Client: The target is gluconate 5-dehydrogenase from Pseudomonadota: MSALFDLTGKTALVTGSARGLGFAYAEGLAAAGARVILNDIRETLLAESVDALASKGYSAHGAAFDVTSEEAIEKAFAELDAQDIHVDILINNAGIQYRKPMVELELEKLAKSD

My starting antibody Fv is: VH: EVQLQESGPSLVKPSQTLSLTCSVTGDSVSSREWSWIRKFPGNKLEYMGYIDNEGNTLYHPSLKSRISITRDTSKNQYYLQLNSVTTEDTATYYCASPWSLVWGAGTTVTVSS VL: DIVLTQSPATLSVTPGDSVSLSCRASQSVGINLHWYQQKSHESPRLLIKYTLLLNSGIPSRFSGSGSGTDFTLSINSVETEDFGMYFCQQIFTPLQTFGGGTKLEIK

Modelled complex:
Amino acid sequence: MSALFDLTGKTALVTGSARGLGFAYAEGLAAAGARVILNDIRETLLAESVDALASKGYSAHGAAFDVTSEEAIEKAFAELDAQDIHVDILINNAGIQYRKPMVELELEKLAKSD
Amino acid sequence: EVQLQESGPSLVKPSQTLSLTCSVTGDSVSSREWSWIRKFPGNKLEYMGYIDNEGNTLYHPSLKSRISITRDTSKNQYYLQLNSVTTEDTATYYCASPWSLVWGAGTTVTVSS
Amino acid sequence: DIVLTQSPATLSVTPGDSVSLSCRASQSVGINLHWYQQKSHESPRLLIKYTLLLNSGIPSRFSGSGSGTDFTLSINSVETEDFGMYFCQQIFTPLQTFGGGTKLEIK
């Protein structure tokens, strides 16, 4: 990827990212140099998606928590904070019916390629 | 497919520097994180550290004063240097691809007078 | 650092027995845990990726389960080639760590 779209040193969390559009977002961010944390409550699918990105040499990890549960979200972020992992980019991709952006990032910056 | 091959001396004297080479095929040493791992005679494994695509390194805290991981992109190799070795550094040394998905065959290094 | 504690340290069984090996993390690692087998004089053999995924070429009698802090490697009907050392490894943090191992030996 060109130096114009470089996310090296950034950590991104993409909710609902084991399949579909969320996975495509996660792969794009990883190809731009970001550490990506994939999320899905379906643990086997999550493991497969993390393995797919890691096999390409990308920095990818899995976090299996329910984004509709405030308690699960708080626990997941506390676990990341305990390891000094600070999410710089949050893509809230977990389904249209949830339309509750946690922090909506400027997606046009991510879509600006080459 | 990615393959890794360790090379270097099998015997090093105490107080000397251990130097090992990892030759990488099937991928570029400059495009991903590449690591060194060692296994002690008692079967304990230790993740020693890595070098990333920008040349930045991360090292195990117990090794920070003695370890250096470097690379040569023209040879597609990366290197381990461990200074001031003692007999406690006797181990089998492995190079590994990102996230330890692929390992080299390993090279056994004995530190002895 | 995330400490991985494996138990038992040694497990003695007869071929045909089914066994479970435990790995516990001092902090949650999610699904970011690998299992390895290592026989004498061999490189570690990756068995299970990301807690759940059987690696290519590994017999289906091996399986993994767990998440967060508690993980299990199961072997259904142990075969004679299964004796050796088993390690877990967390890959959640950049400074990765290994468990101390479980020796699976013939009774």
């Amino acid at each position: 990827m060109s130096a114009l779209f470089d996310l090296t040193g950034k950590t991104a969390l993409v909710t609902g990212s084991a399949r579909g559009l969320g996975f495509a977002y996660a792969e794009g961010l990883a190809a731009a140099g970001a550490r990506v944390i994939l999320n899905d409550i379906r643990e086997t699918l999550l493991a497969e998606s993390v393995d797919a990105l890691a096999s390409k040499g990308y920095s990818a990890h899995g976090a299996a928590f329910d984004v509709t549960s405030e308690e699960a979200i708080e626990k997941a972020f506390a676990e990341l904070d305990a390891q000094d992992i600070h999410v710089d980019i949050l893509i809230n991709n977990a389904g249209i019916q949830y339309r509750k952006p946690m922090v909506e990032l400027e997606l046009e910056k991510l879509a600006k390629s080459d | 497919e990615v393959q890794l091959q360790e090379s270097g001396p099998s015997l090093v004297k105490p107080s000397q520097t251990l130097s090992l080479t990892c030759s990488v095929t099937g991928d570029s040493v400059s495009s991903r994180e590449w690591s060194w791992i060692r296994k002690f005679p008692g079967n304990k494994l230790e993740y020693m550290g890595y070098i990333d695509n920008e040349g930045n390194t991360l090292y195990h805290p117990s090794l920070k004063s003695r370890i250096s991981i470097t690379r040569d992109t023209s040879k597609n190799q990366y290197y381990l240097q461990l200074n001031s070795v003692t007999t406690e550094d006797t181990a089998t040394y492995y190079c590994a691809s990102p996230w330890s998905l692929v390992w080299g065959a390993g090279t056994t290094v004995t530190v002895s007078s | 650092d995330i400490v991985l504690t494996q138990s038992p340290a040694t497990l003695s069984v007869t071929p045909g027995d089914s066994v479970s090996l435990s790995c516990r993390a001092s902090q949650s690692v999610g699904i970011n845990l690998h299992w390895y087998q290592q026989k004498s004089h061999e490189s570690p053999r990756l068995l299970i990726k990301y807690t759940l995924l059987l690696n290519s070429g590994i017999p289906s009698r091996f399986s993994g389960s767990g998440s967060g802090t508690d993980f299990t490697l199961s072997i259904n009907s142990v075969e004679t080639e299964d004796f050796g050392m088993y390690f877990c490894q967390q890959i959640f943090t950049p400074l990765q760590t290994f468990g101390g191992g479980t020796k699976l030996e013939i009774k």

Consultant: Every structure and binding effect here comes from prediction, so treat each as an informed guess rather than a measurement.

Client: Numbering sequentially along each chain, LC I31 in CDR-L1 sits against the target's L46, A47 and G62. Is predicted binding worse or better with LC I31G?

Consultant: Much worse. The mutant has no reliable docked position. Glycine removes the hydrophobic side chain and loosens the backbone, so it probably leaves that nonpolar patch unfilled.

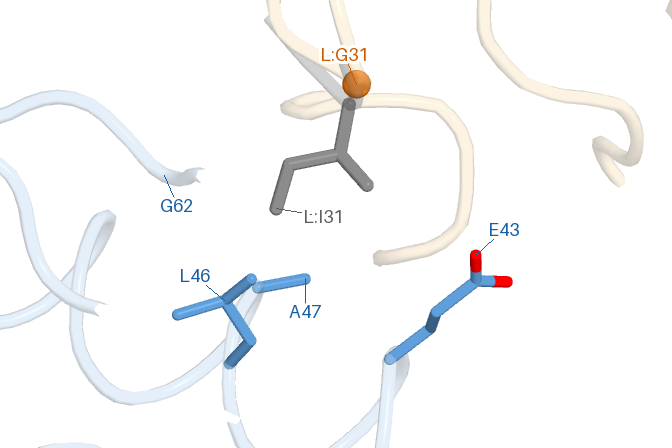
LC I31G, laid onto the parent's pose near target E43, L46, A47 and G62, with the old side chain gray, the new one orange and target residues blue. Only one of the repeated predictions is pictured each time, with dashes for its possible hydrogen bonds; only those that persist from model to model count as bonds in the text.

Client: LC L52 in CDR-L2 leans on the target's E43. Can I order LC L52N without worrying about losing binding?

Consultant: No, predicted binding drops, and the placement becomes uncertain. Leucine may cover the nonpolar stem of that glutamate better than polar asparagine can.

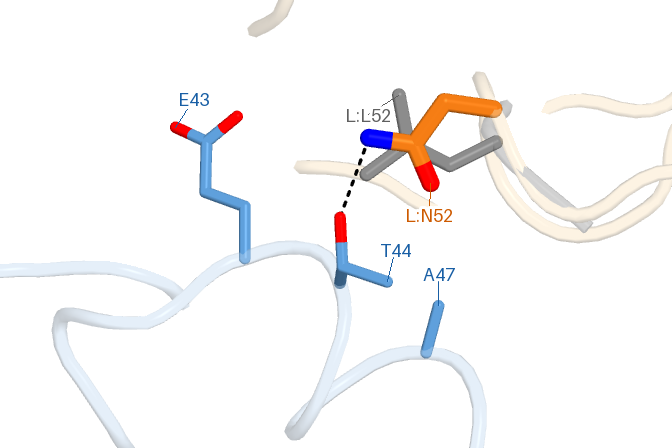
LC L52N beside target E43, T44 and A47.

Client: LC F92 in CDR-L3 touches the target's H61, L80, Q83 and I85, and its backbone hydrogen-bonds to H61. Is LC F92L a predicted gain-of-affinity substitution?

Consultant: No, modelled affinity is about unchanged. Leucine keeps the hydrogen bond and the contacts with H61 and I85, but no longer reaches L80 or Q83. A smaller hydrophobe seems sufficient.

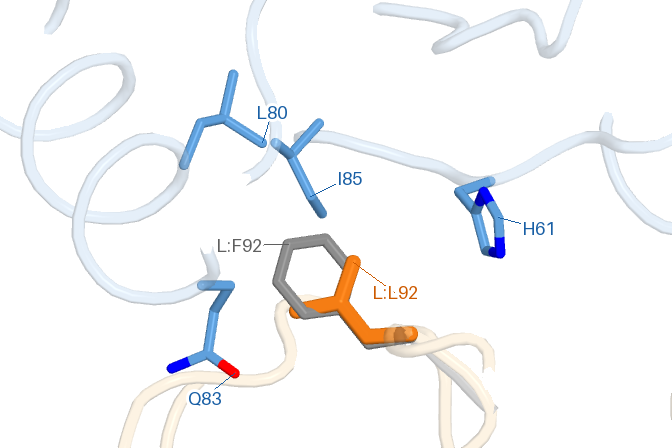
LC F92L among target H61, L80, Q83 and I85.

Client: Next door, LC I91 also hydrogen-bonds through its backbone to the target's H61. Does LC I91L look worse or better?

Consultant: Neither; predicted binding stays about level. Leucine only grazes H61, while HC R32 loses its hydrogen bond to target K56 and HC L101 leaves target A54. The contacts don't explain why those losses cost so little.

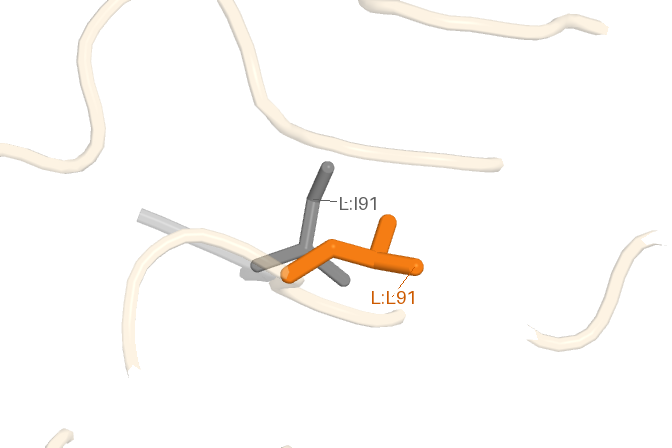
LC I91L, with no target residue close enough to draw.

Client: HC E54 in CDR-H2 just brushes the target's T8. Can I order HC E54R without risking binding?

Consultant: Yes, binding is predicted to improve. Arginine rests against the target's D6 and T8 and forms a salt bridge with D6. A long, positive side chain likely suits that acidic neighbor better than another acid does. This swap joins the parent sequence.

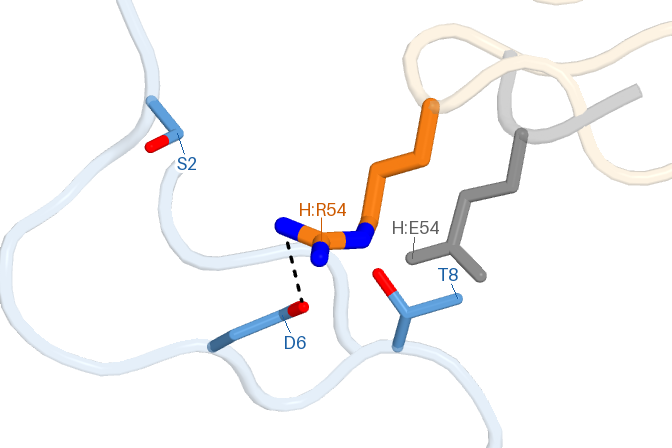
HC E54R near target S2, D6 and T8.

Client: HC R32 in CDR-H1 contacts the target's K56 and G57, hydrogen-bonding to the K56 backbone. LC G30 grazes target G62, and LC T93 grazes target R35 and Q83. Do HC R32D, LC G30R and LC T93A together give a predicted affinity gain?

Consultant: No, predicted affinity falls sharply, with no trustworthy binding arrangement. Aspartate cannot donate arginine's hydrogen bond, which may matter, but the three swaps can't be judged separately.

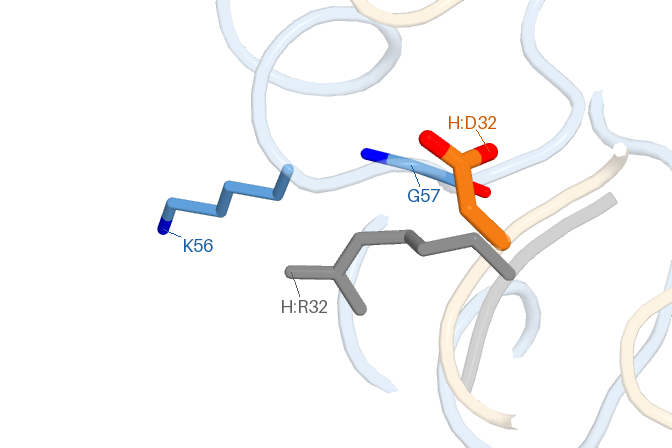
HC R32D, laid onto the parent's pose beside target K56 and G57.

Client: Framework residue LC K49 lies against the target's D51 and makes a salt bridge with it. Is modelled binding worse or better with LC K49H?

Consultant: Far worse. Histidine still touches D51 and hydrogen-bonds to it, but the salt bridge goes. So do the bridge from HC R54 to target D6 and the hydrogen bond from LC S28 to target E79. A shorter, mostly neutral side chain seems a poor replacement for lysine's charge.

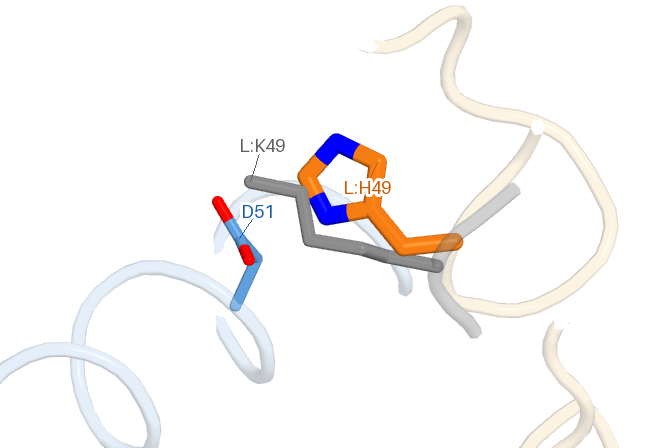
LC K49H beside target D51.

Client: Back to LC I91, with its backbone bond to the target's H61. Is LC I91V safe to order?

Consultant: Yes, predicted binding improves. Valine keeps that bond, and LC I31 gains a backbone-to-backbone bond with target G62. However, LC I2 and Q27 let go of target Q83, and LC F92 loses its bond to H61. Perhaps valine, smaller than both isoleucine and leucine, lets the loops settle differently. It enters the parent sequence.

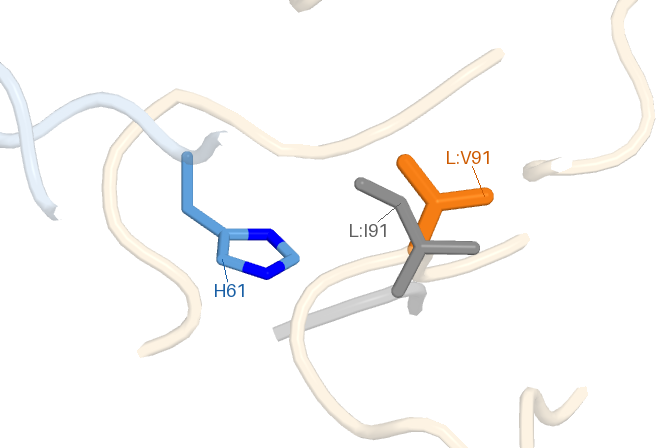
LC I91V beside target H61.

Client: LC G30 in CDR-L1 only skims the target's G62. Is LC G30Y a gain-of-affinity swap in the predictions?

Consultant: Yes, computed affinity rises. Tyrosine lies against the target's A63 and hydrogen-bonds to E79 and the A76 backbone, although LC I31 loses its new bond to G62. The ring probably fills vacant space while carrying its hydroxyl to polar partners. The parent sequence takes this swap too.

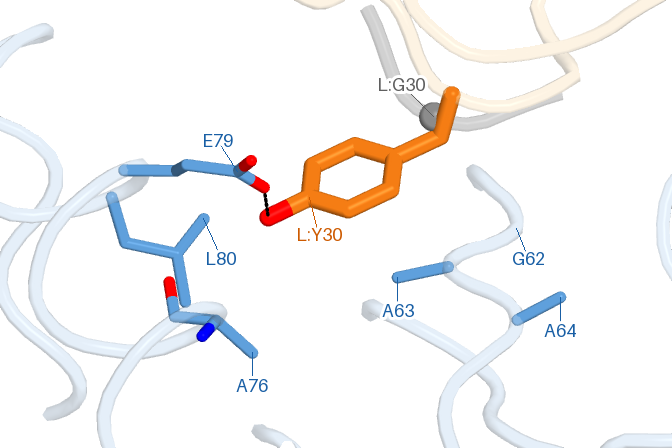
LC G30Y among target G62, A63, A64, A76, E79 and L80.

Client: HC E33 in CDR-H1 has no lasting contact with the target. Is HC E33M worse or better?

Consultant: Neither; expected binding is much the same. Methionine finds no stable partner either, which may be why. Elsewhere, HC R54 gains a hydrogen bond to target T8 and LC Y30 reaches target L80, while LC Y50 leaves target A54.

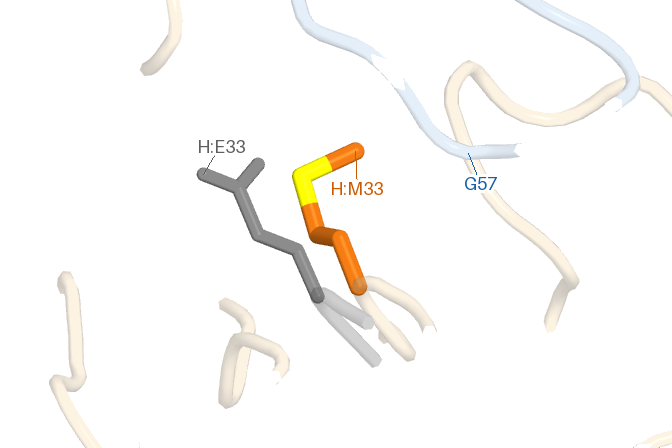
HC E33M near target G57.

Client: HC L101 in CDR-H3 touches the target's A54, while LC L95 in CDR-L3, like HC E33, has no regular contact. Can I order HC E33M, HC L101S and LC L95P together without losing binding?

Consultant: Yes, the prediction is stronger binding. HC M33 just brushes target G57, and the serine and proline make no persistent contact. HC R54 gains a hydrogen bond to the target's A32 backbone and LC T93 gains one to target Q83, while LC Y50 leaves target A54. The benefit may be indirect, through loop shape. HC E33M alone was neutral, and neither other swap is isolated. All three go into the parent sequence.

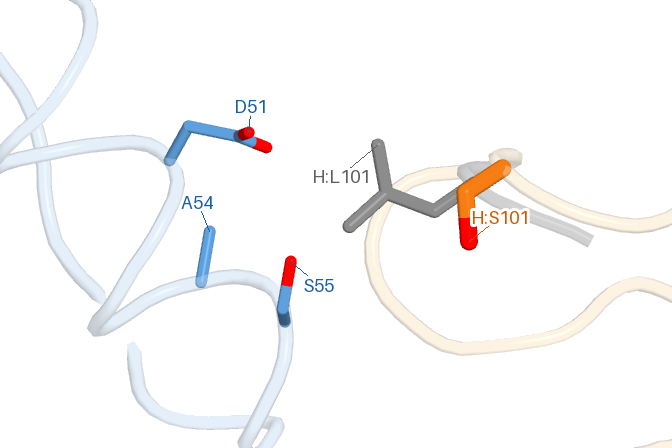
HC L101S near target D51, A54 and S55.

Client: So HC M33 grazes the target's G57, and LC T93 bonds to its Q83. LC N32 in CDR-L1 contacts target H61 and G62, hydrogen-bonding to the G62 backbone. Do HC M33Q, LC N32H and LC T93N raise predicted affinity?

Consultant: No, they reduce it greatly. The glutamine has no stable contact. Histidine keeps H61 and the hydrogen bond but fits less closely against G62. Asparagine bonds to both the side chain and backbone of Q83, and LC F92 regains its bond to H61. Meanwhile, HC R54 loses its bonds to target D6 and A32, and HC P98 leaves G57. Those HC losses may outweigh the gains, though no single swap can be blamed.

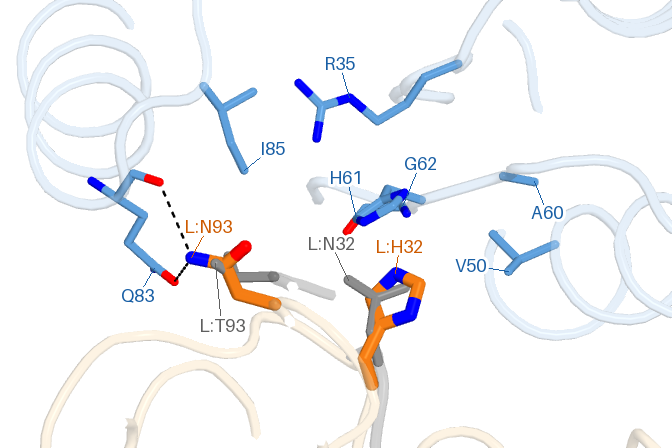
LC N32H and LC T93N near target R35, V50, A60, H61, G62, Q83 and I85.

Client: HC N56 in CDR-H2 makes only glancing contact with the target's T8. Is binding worse or better with HC N56L?

Consultant: Neither, as predicted. Leucine settles against T8, but in CDR-H3, HC P98 leaves target G57 and HC W99 leaves target S59. The gain and losses may cancel.

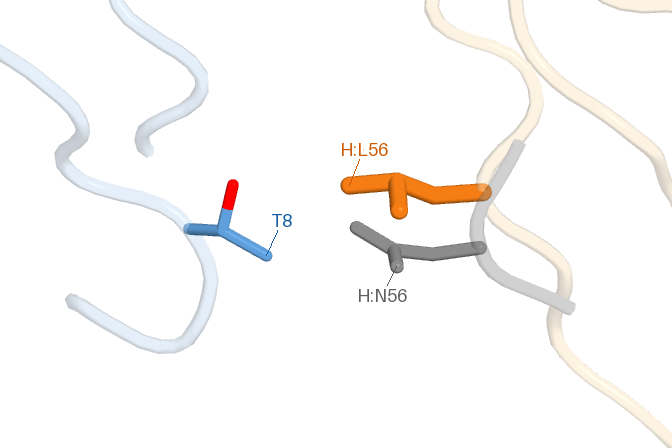
HC N56L beside target T8.

Client: LC Y30 rests on the target's A63 and bonds to E79 and the A76 backbone. Can I order LC Y30E without worry?

Consultant: No, binding is expected to drop. Glutamate keeps A63 and bonds to the target's A64 backbone, but loses tyrosine's hydrogen bonds and puts negative charge near E79, probably causing repulsion. HC P98 also loses target G57, and HC W99 loses target S59 and its bond to the Y58 backbone.

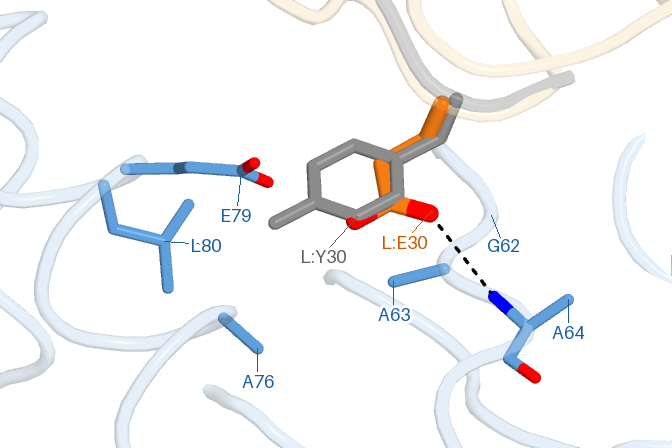
LC Y30E among target G62, A63, A64, A76, E79 and L80.

Client: LC Y50 in CDR-L2 covers the target's A47, V50 and D51. Is LC Y50F a predicted affinity gain?

Consultant: No, modelled affinity hardly moves. Phenylalanine keeps those contacts and adds target A54, while LC S67 gains a hydrogen bond to target E43. The ring apparently does the work against this helix, with the hydroxyl dispensable.

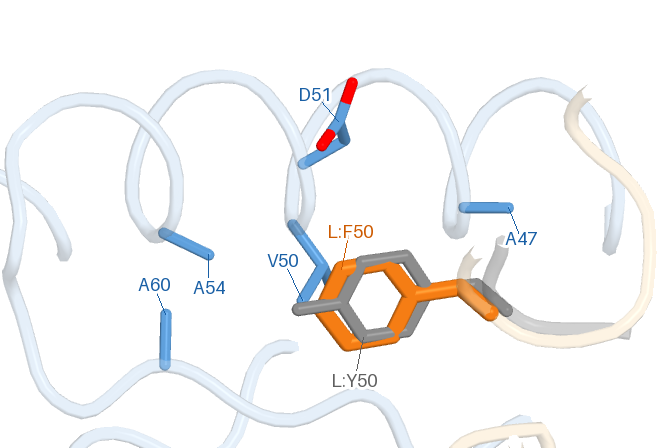
LC Y50F near target A47, V50, D51, A54 and A60.

Client: In the current parent sequence, LC F92 still touches the target's H61, L80, Q83 and I85, but its backbone bonds to R35. Is LC F92L worse or better here?

Consultant: Neither; predicted binding is again about the same. Leucine retains only H61 and I85, and HC P98 leaves target G57. That retained hydrophobic contact may be the part that counts.

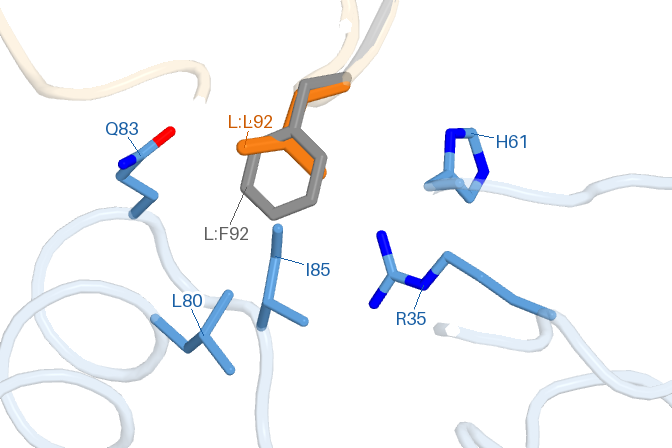
LC F92L among target R35, H61, L80, Q83 and I85.

Client: HC R32 touches the target's K56 and bonds to the S55 and K56 backbones. HC W99 lies across target A54, S59 and H61 and bonds to the Y58 backbone. LC Y30 still holds target A63, A76 and E79. Can I safely order HC R32H, HC W99N and LC Y30G together?

Consultant: No, predicted binding weakens. Histidine preserves arginine's contacts, but asparagine trades all of tryptophan's for a hydrogen bond to target D51, and glycine holds nothing steadily. HC M33 gains target G57 and LC S28 gains E79, while HC R54 loses its bond to target A32, HC P98 leaves G57 and LC N32 loosens against G62. Removing the two large rings is a plausible cause, though the swaps aren't separated.

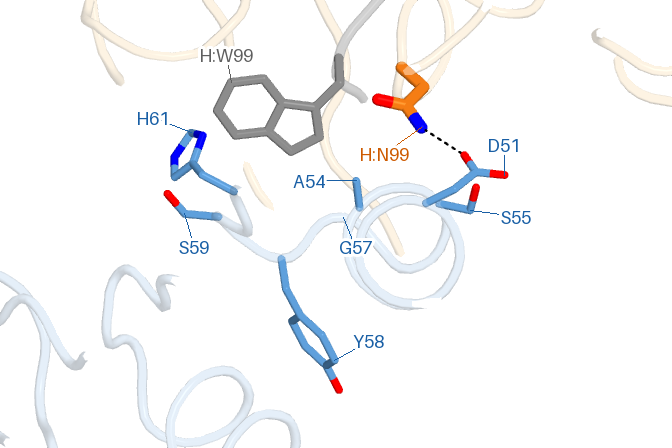
HC W99N near target D51, A54, S55, G57, Y58, S59 and H61.

Client: Which design comes out best overall?

Consultant: The one carrying HC E33M, E54R and L101S with LC G30Y, I91V and L95P. It is predicted to bind far better than the start, with a confidently modelled interface: VH: EVQLQESGPSLVKPSQTLSLTCSVTGDSVSSRMWSWIRKFPGNKLEYMGYIDNRGNTLYHPSLKSRISITRDTSKNQYYLQLNSVTTEDTATYYCASPWSSVWGAGTTVTVSS VL: DIVLTQSPATLSVTPGDSVSLSCRASQSVYINLHWYQQKSHESPRLLIKYTLLLNSGIPSRFSGSGSGTDFTLSINSVETEDFGMYFCQQVFTPPQTFGGGTKLEIK

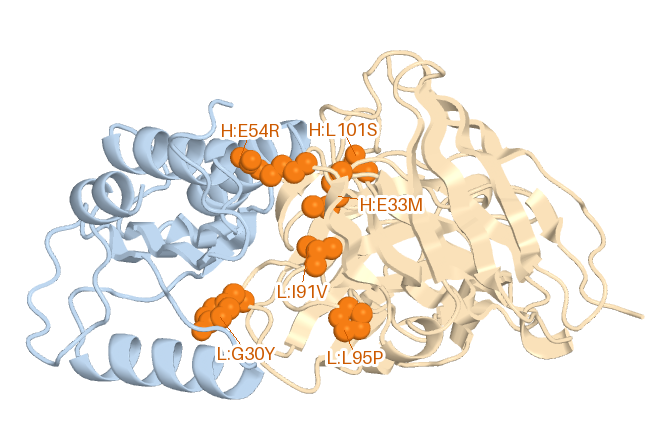
The whole final complex, with the target pale blue, the binder pale orange and side chains that differ from the start as orange spheres.

Client: What does this target want from a binder?

Consultant: The predictions favor positive charges facing its aspartates: lysine at LC 49 for target D51, and arginine at HC 54 for target D6. Along the target helix from E43 to A54, they favor nonpolar bulk from LC I31, LC L52 and a ring at LC 50, either tyrosine or phenylalanine. Tyrosine at LC 30 suits target A63, A76 and E79.

Around the target's H61, they favor valine at LC 91 and accept phenylalanine or leucine at LC 92. HC R32, HC W99 and LC N32 hydrogen-bond to the target backbone between S55 and G62 and look worth keeping, though they change only in combinations.

The predictions disfavor glycine at LC 31, asparagine at LC 52, histidine at LC 49 and an acid at LC 30 beside target E79.